User: Which surface of the DUF6355 family natural product biosynthesis protein from Allokutzneria does this 82-residue minibinder cover?

Target: MRSSLKAAVTIATAVAAGAILTTTASAAPQSLSADLPYPCGHHTNNGSAYYGHCGPTDIRIRADYVSGGYTHYCVRANSNSFVGPTSVIRWSQYVDTNVSPQCHWLNPLR

Starting binder: QEEFIDFDEEDYKEINKLVKNPKYTKKDLKAIAKLVIKQAKKNPGLADLAKGARDILKSKDFKDDESYRKFLIQLLQQLLQA

Predicted structure:
């Protein structure tokens, strides 16, 4: 759910802090619910980077290295997956639904 | 597609040892990284995946923390398609 129009407008109001709330009006559809057991999208905790996939299909993501360059991984629907240490992984993002058995699958935490 | 990896005999021996080890030591973790890098030289499809292993080995002091361990163990699993 995205109170997208409302959130997008409100984010413009909270320019200083609102960058964090790129939210959910962001490209990836996000469940509005804060009840999800993990944040949707790229997130970090204690020096580790994760990709929280909140959608119903397996997807392909790109993981960008701190040192430059990137690789692709696949993640399962409705999964939170460890991507790597934040000293190695700078960012990760959705690419498409083009998955295959030969993809480099991440193992979900849950 | 070039999906299967042609491991030589020494690599199979090392893989078998690593797979049976539930408590990866620092030496084992370095062995995983080197194995992934070696296979990336043989298989261009692994080159981008192996960059993380190279970055870890290049660190001035190889870190034996949980995040590095999880990353290298995950790389081994991806190398084996497990």
């Amino acid at each position: 759910m995205r109170s997208s129009l409302k959130a997008a407008v409100t984010i413009a109001t909270a320019v200083a802090a609102g960058a964090i709330l790129t939210t959910t009006a962001s490209a990836a559809p996000q469940s509005l619910s804060a009840d999800l057991p993990y944040p949707c999208g790229h997130h970090t905790n204690n020096g580790s980077a994760y990709y929280g996939h909140c959608g119903p299909t397996d997807i392909r993501i790109r993981a960008d290295y701190v040192s430059g360059g990137y690789t692709h991984y696949c993640v399962r629907a409705n999964s939170n997956s460890f991507v790597g240490p934040t000293s190695v992984i700078r960012w990760s993002q959705y690419v498409d639904t083009n998955v295959s058995p030969q993809c480099h699958w991440l193992n979900p935490l849950r | 597609q070039e999906e299967f990896i042609d491991f030589d005999e020494e690599d199979y021996k090392e893989i078998n040892k690593l797979v049976k080890n539930p408590k990866y030591t620092k030496k084992d973790l370095k062995a995983i990284a080197k194995l992934v890098i070696k296979q990336a030289k043989k298989n261009p499809g692994l080159a981008d995946l192996a960059k993380g292993a190279r970055d870890i080995l290049k660190s001035k002091d190889f870190k034996d923390d949980e995040s590095y361990r999880k990353f290298l163990i995950q790389l081994l699993q991806q190398l084996l398609q497990a």

Model: It covers a patch of strands and neighbouring loops. The binder's third helix lies along target Tyr65, Ser67, Thr71 and Tyr73, while its fourth runs from target Phe82, Pro85 and Val88 toward His104 and Asn107. Every structure and change in binding here comes from computation, not measurement.

User: What does G52F, in the third helix, do to the starting design?

Model: Predicted binding is far weaker. Binder Gly52 only grazes target Tyr65 and Val88, and with phenylalanine the complex cannot be modelled reliably. The gap there is probably too small for an aromatic ring.

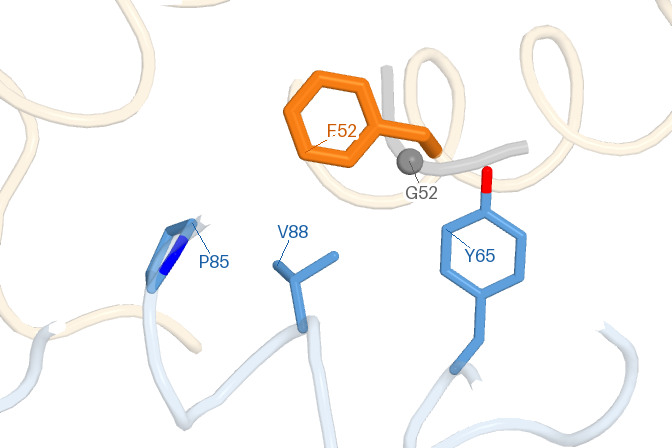
G52F overlaid on the earlier pose near target Tyr65, Pro85 and Val88, with the old residue gray, the new one orange and target residues blue. In every panel, a dashed line is a polar contact in that particular model; the text goes by what most predictions agree on, which may be fewer bonds.

User: What about L49K, a turn earlier in that helix?

Model: It outperforms the start in silico and becomes the working design. Binder Leu49 rests against target Tyr73 and His104, with a backbone hydrogen bond to Tyr65. Lysine gives up that bond but keeps both ring contacts, and hydrogen-bonds to target Thr71, His104 and the His72 backbone. A long carbon chain with a polar tip seems to suit this partly aromatic, partly polar spot.

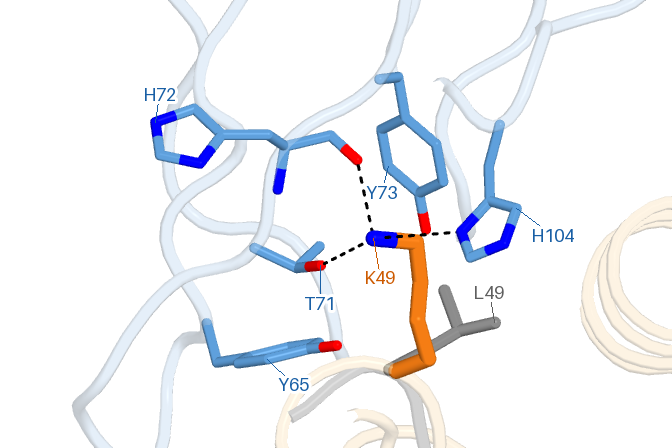
L49K, with the old binder overlaid on the new pose, near target Thr71, His72, Tyr73 and His104.

User: How does a candidate with I5V, E9P, D48A and K49I fare?

Model: It scores far below the working design. Binder Ala48 loses aspartate's hydrogen bond to target Thr71, Ile49 merely brushes target Tyr65 in place of lysine's network, and the binder shifts. Positions 5 and 9 have no lasting target contact, though proline could disturb the first helix. The lost bonds are plausible causes, but the mutations cannot be separated here.

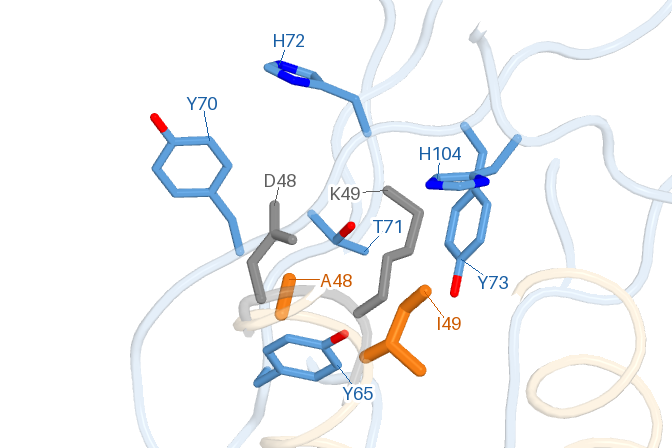
K49I and D48A beside target Tyr65, Thr71, Tyr73 and His104.

User: And E2N, K49I, G52A and Q78N together?

Model: The predicted effect is strongly negative, and the binder's placement becomes uncertain. Binder Lys49 and Gln78 both lean on target Tyr73 and His104, so shortening both may strip that patch of its partners. Ala52 adds a methyl group, and position 2 starts off the interface; their shares are unknown.

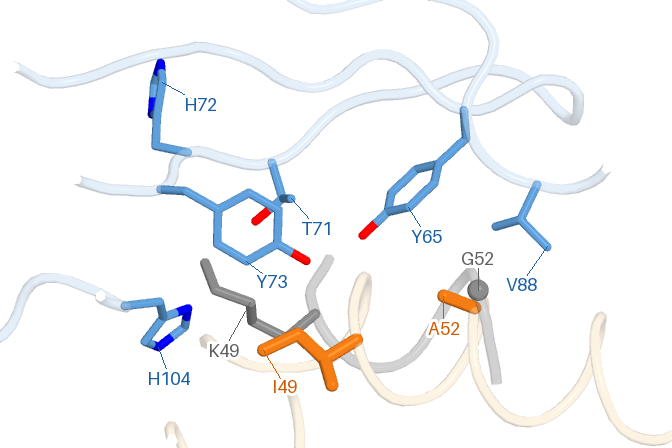
K49I and G52A near target Tyr65, Thr71, Tyr73 and Val88.

User: What happens with F7I, K51H, Y68K and L80D?

Model: This candidate underperforms badly in silico, with no dependable binding geometry. It replaces binder Lys51, which hydrogen-bonds to target Ser67, and binder Tyr68, which touches target Pro85 and hydrogen-bonds to Ser87. Binder Phe7 and Leu80 have no steady target partners, but changing these hydrophobic residues could unsettle the fold.

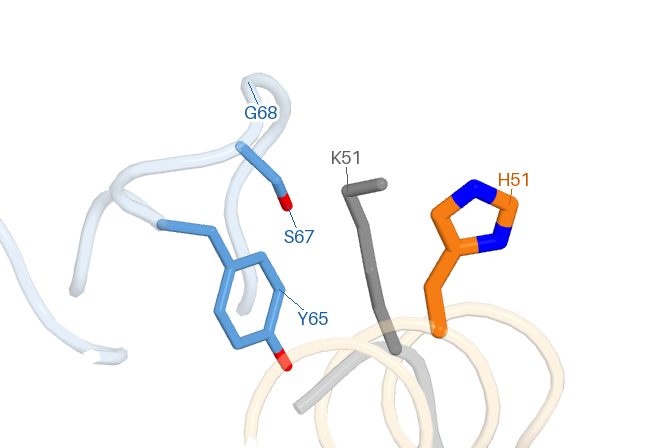
K51H overlaid on the earlier pose beside target Tyr65, Ser67 and Gly68.

User: How about S67A alone, in the binder's fourth helix?

Model: It is predicted to be tolerated, with essentially no change, so the working design keeps serine. Binder Ser67 sits against target Phe82 and Pro85, and alanine retains the Pro85 contact. The hydroxyl appears dispensable on this nonpolar surface.

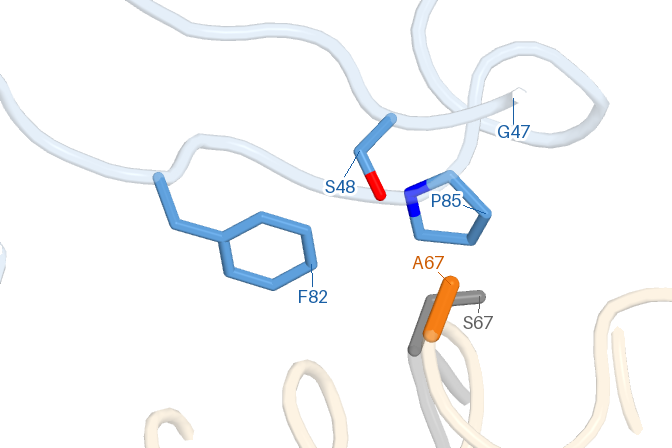
S67A near target Ser48, Phe82 and Pro85.

User: What does Q78N do by itself?

Model: It is predicted to be severely damaging. Binder Gln78 lies against target Tyr73 and His104 and hydrogen-bonds to the Trp105 backbone. Asparagine has the same amide on a chain one carbon shorter, yet yields no trustworthy complex, suggesting that reach matters.

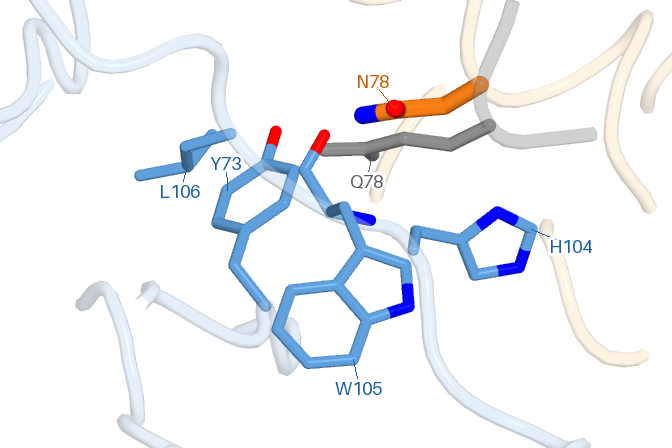
Q78N near target Tyr73, His104 and Trp105.

User: What comes of D48N, K51R, S67R and Q77R?

Model: Predicted binding is much weaker. In a shifted pose, binder Asn48 trades the hydrogen bond with target Thr71 for one to the Tyr70 backbone. Binder Arg51 bonds to the backbone of target Ser67 and Gly68, and binder Arg67 to that of Gly47. However, binder Arg77 loses glutamine's bond to target Asn107, and binder Lys49 leaves target Tyr73. New hydrogen bonds do not necessarily repay the contacts they displace.

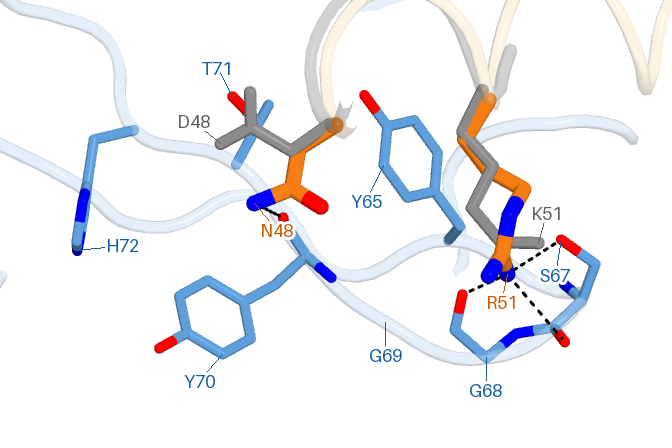
K51R and D48N near target Tyr65, Ser67, Gly68, Tyr70 and Thr71.

User: And D48A with nothing else changed?

Model: It scores far below the working design, and the model cannot settle on a placement. Binder Asp48 hydrogen-bonds to target Thr71 and, through its backbone, to Tyr65. Alanine removes the carboxylate, which probably helps anchor the third helix on the target's strand.

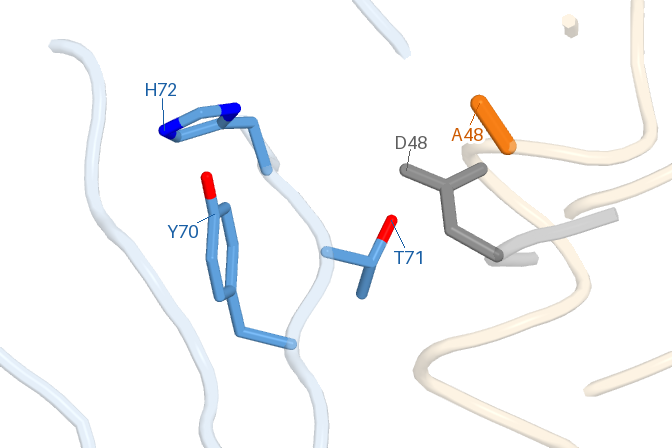
D48A overlaid on the earlier pose near target Tyr70, Thr71 and His72.

User: How does Q78S compare?

Model: It underperforms the working design in silico, though less severely than Q78N. The binder shifts, and its Ser78 hydrogen-bonds to target Thr71 and touches Tyr73, giving up glutamine's contacts with His104 and Trp105. Both shorter residues seem to lack the reach, but length cannot explain their order; serine's alternative bond may partly compensate.

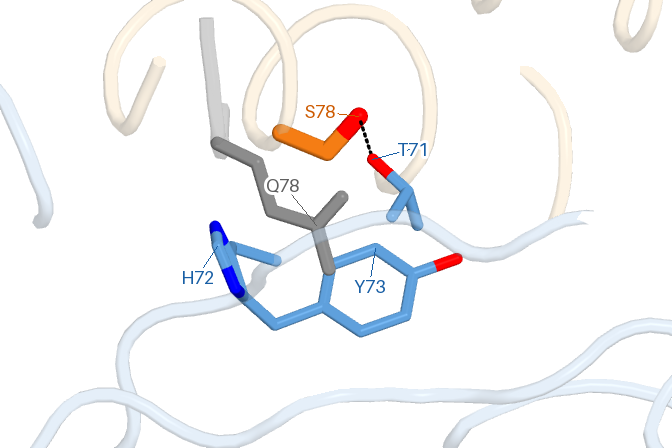
Q78S, with the old binder overlaid on the new pose, near target Thr71, His72 and Tyr73.

User: What about E2N, D6E, K49I and L80I?

Model: The predicted effect is heavily negative, leaving no credible arrangement of the two proteins. Only binder Lys49 has steady target contacts among these positions, and isoleucine cannot reproduce its side-chain bonds to target Thr71, His72 and His104. The other mutations may still contribute.

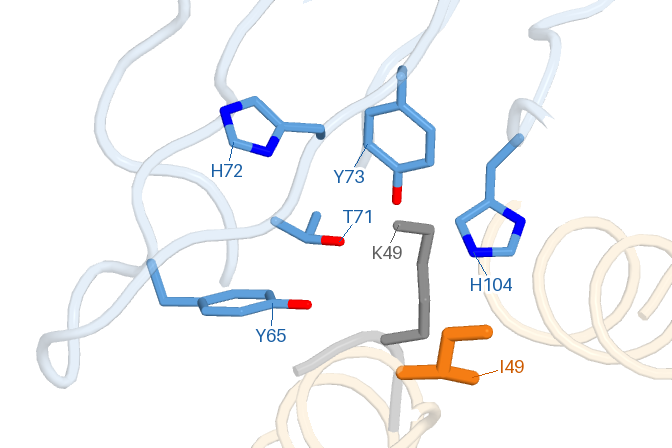
K49I near target Thr71, His72, Tyr73 and His104.

User: Does D6E, in the binder's opening loop, matter alone?

Model: Predicted binding is far weaker, and the pose becomes unreliable. Binder Asp6 has no lasting target contact and glutamate keeps its charge, so the contacts do not explain this. It also means the previous result cannot simply be blamed on K49I.

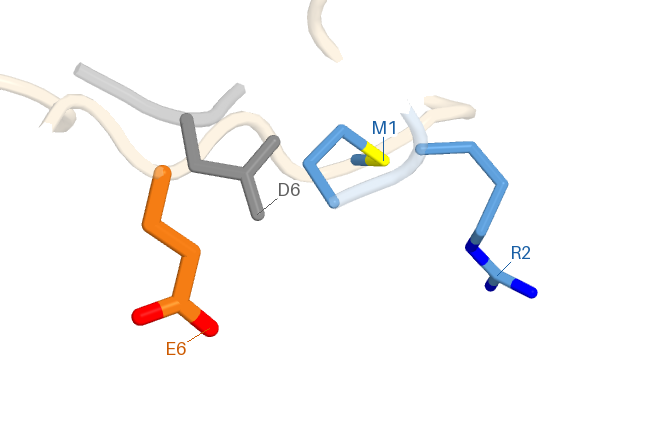
D6E overlaid on the earlier pose, with target Met1 and Arg2.

User: What is the outcome for E9I, E10W, F71I and L80Y?

Model: The set is predicted to be very damaging, and no clear docking emerges. Binder Phe71 spreads its ring over target Phe82, Gly84, Pro85 and Val88, a nonpolar patch that the smaller, branched isoleucine may cover poorly. The remaining mutations lie off the interface but could affect folding, so F71I is only a suspect.

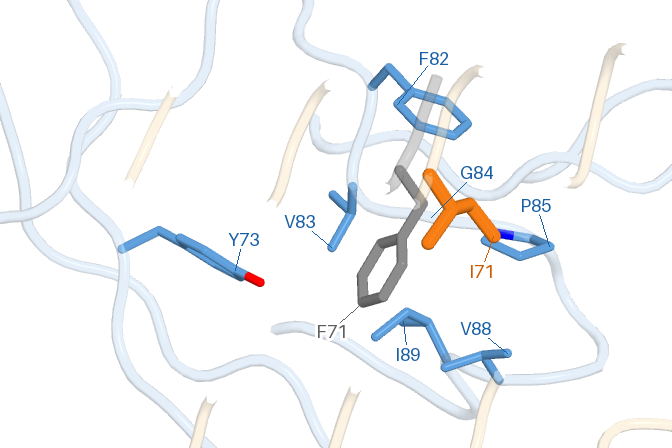
F71I overlaid on the earlier pose near target Phe82, Gly84, Pro85 and Val88.

User: And D6E, D8E, D48A and K49I?

Model: This candidate scores far below the working design and cannot be placed with confidence. Binder positions 48 and 49 both lose side chains that hydrogen-bond to target Thr71, while positions 6 and 8 have no steady partners to lose. D6E and D48A each cause a large predicted drop alone, so little can be learned about the others.

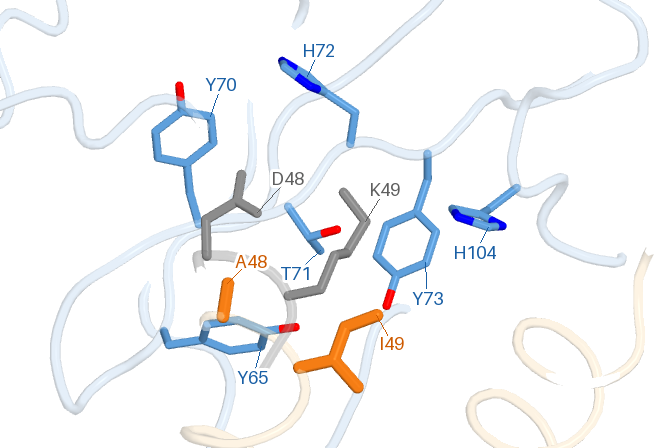
K49I and D48A near target Tyr65, Thr71, His72 and His104.

User: What does K51L do in the third helix?

Model: It underperforms by a wide margin in silico. Binder Lys51 lies along target Tyr65, Ser67 and Gly68 and hydrogen-bonds to Ser67, whereas leucine keeps only the Tyr65 contact. This edge seems to favor a long, polar-tipped side chain, although arginine's bonds here do not rescue the earlier combination containing it.

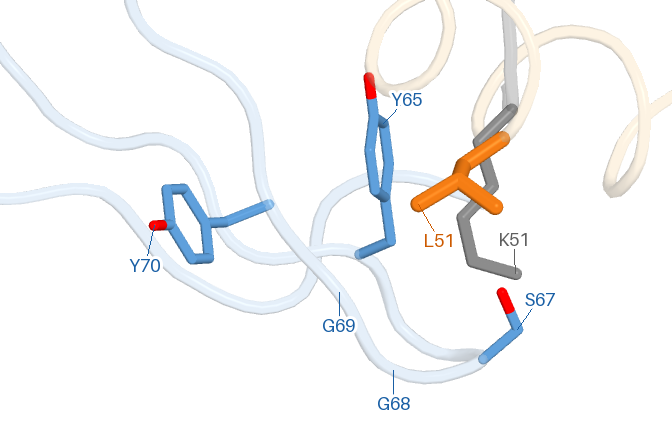
K51L near target Tyr65, Ser67 and Gly68.

User: How do G52A, S67A, Y68M and A82Q fare together?

Model: They are predicted to be advantageous, and all four enter the working design. Binder Ala52 nestles against target Tyr65, and Ala67 touches target Phe82 and Pro85 as serine did. Binder Met68 drops tyrosine's hydrogen bond to target Ser87 and lies against Pro85 and Val88. At the binder's tip, Gln82 hydrogen-bonds to target His104, where alanine had no steady contact.

The pose also shifts: binder Glu3 gains a bond to target Thr71, Asp48 moves toward target Gly69 and loses its backbone bond to Tyr65, and Lys49 now bonds to target Tyr65 and Thr71. Closer nonpolar fit and new polar links may both help. No mutation can take the credit, and S67A alone is neutral.

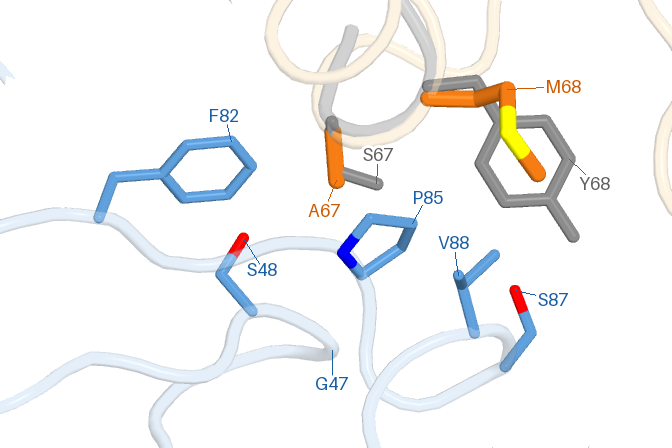
S67A and Y68M near target Phe82, Pro85, Ser87 and Val88.

User: What follows from E3D, M68Q, K70V and Q81F?

Model: Predicted binding is much weaker than for the new working design, with no well-defined complex. Binder Asp3 may be too short to reach target Thr71, Gln68 brings a polar group to the spot by target Pro85 and Val88, and Val70 may lose lysine's contact with target Phe82. Binder Phe81 adds bulk where glutamine only skims target Cys103, His104 and Trp105. Any of these could contribute.

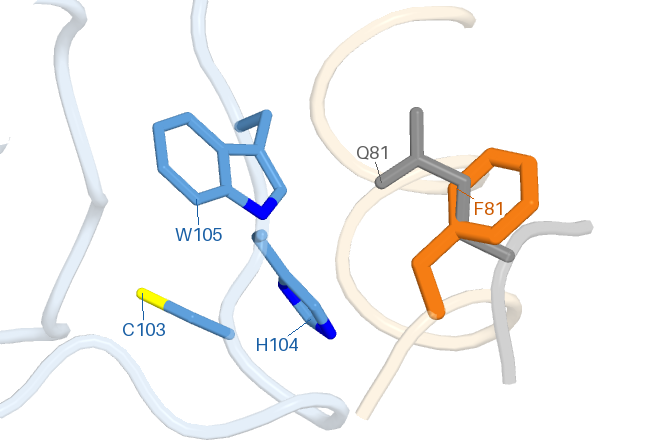
Q81F overlaid on the earlier pose near target Cys103, His104 and Trp105.

User: And E2N, E3Q, K49I and Q78N?

Model: The predicted effect is sharply negative. The binder shifts, its Gln3 loses the bond to target Thr71, and its Ile49 touches Thr71 without lysine's bonds to that residue and Tyr65. Binder Asn78 only grazes target Tyr73, His104 and Trp105, consistent with its lone result, while Asn2 stays off the interface.

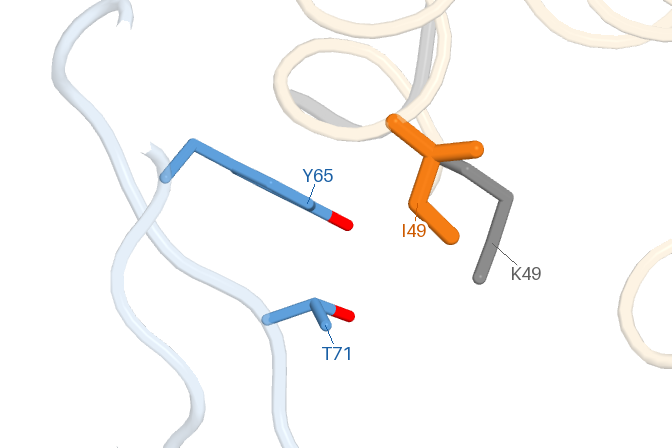
K49I, with the old binder overlaid on the new pose, near target Tyr65 and Thr71.

User: Which design comes out best overall?

Model: The one carrying L49K, G52A, S67A, Y68M and A82Q. Its predicted binding is far stronger than the start's, and its interface is modelled with confidence.

Final binder: QEEFIDFDEEDYKEINKLVKNPKYTKKDLKAIAKLVIKQAKKNPGLADKAKAARDILKSKDFKDDEAMRKFLIQLLQQLLQQ

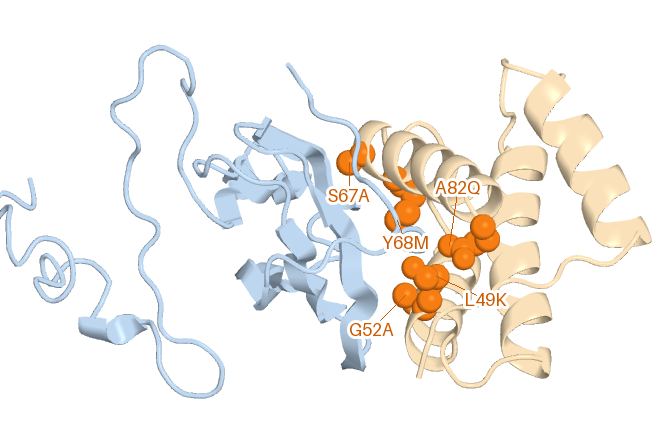
The whole final complex, with the target pale blue, the binder pale orange and side chains that differ from the start as orange spheres.

User: What does this target want from a binder?

Model: Along target Tyr65 to Thr71, the predictions favor hydrogen-bonding side chains: binder Asp48, Lys49 and Lys51, with a small residue at 52. Against target Tyr73 and His104, they favor the reach of binder Gln78. Over target Phe82, Pro85 and Val88, the best design places nonpolar Phe71, Met68 and Ala67, and binder Glu3, Gln77 and Gln82 add polar links. Serine does equally well at 67, and the other preferences in these last two groups are untested singly.

The predictions argue against a bulky ring at binder position 52, alanine at 48, leucine at 51 and shorter side chains at 78. Isoleucine at 49 appears only in poorly scoring combinations. They also favor keeping binder Asp6, even though it has no steady contact with the target.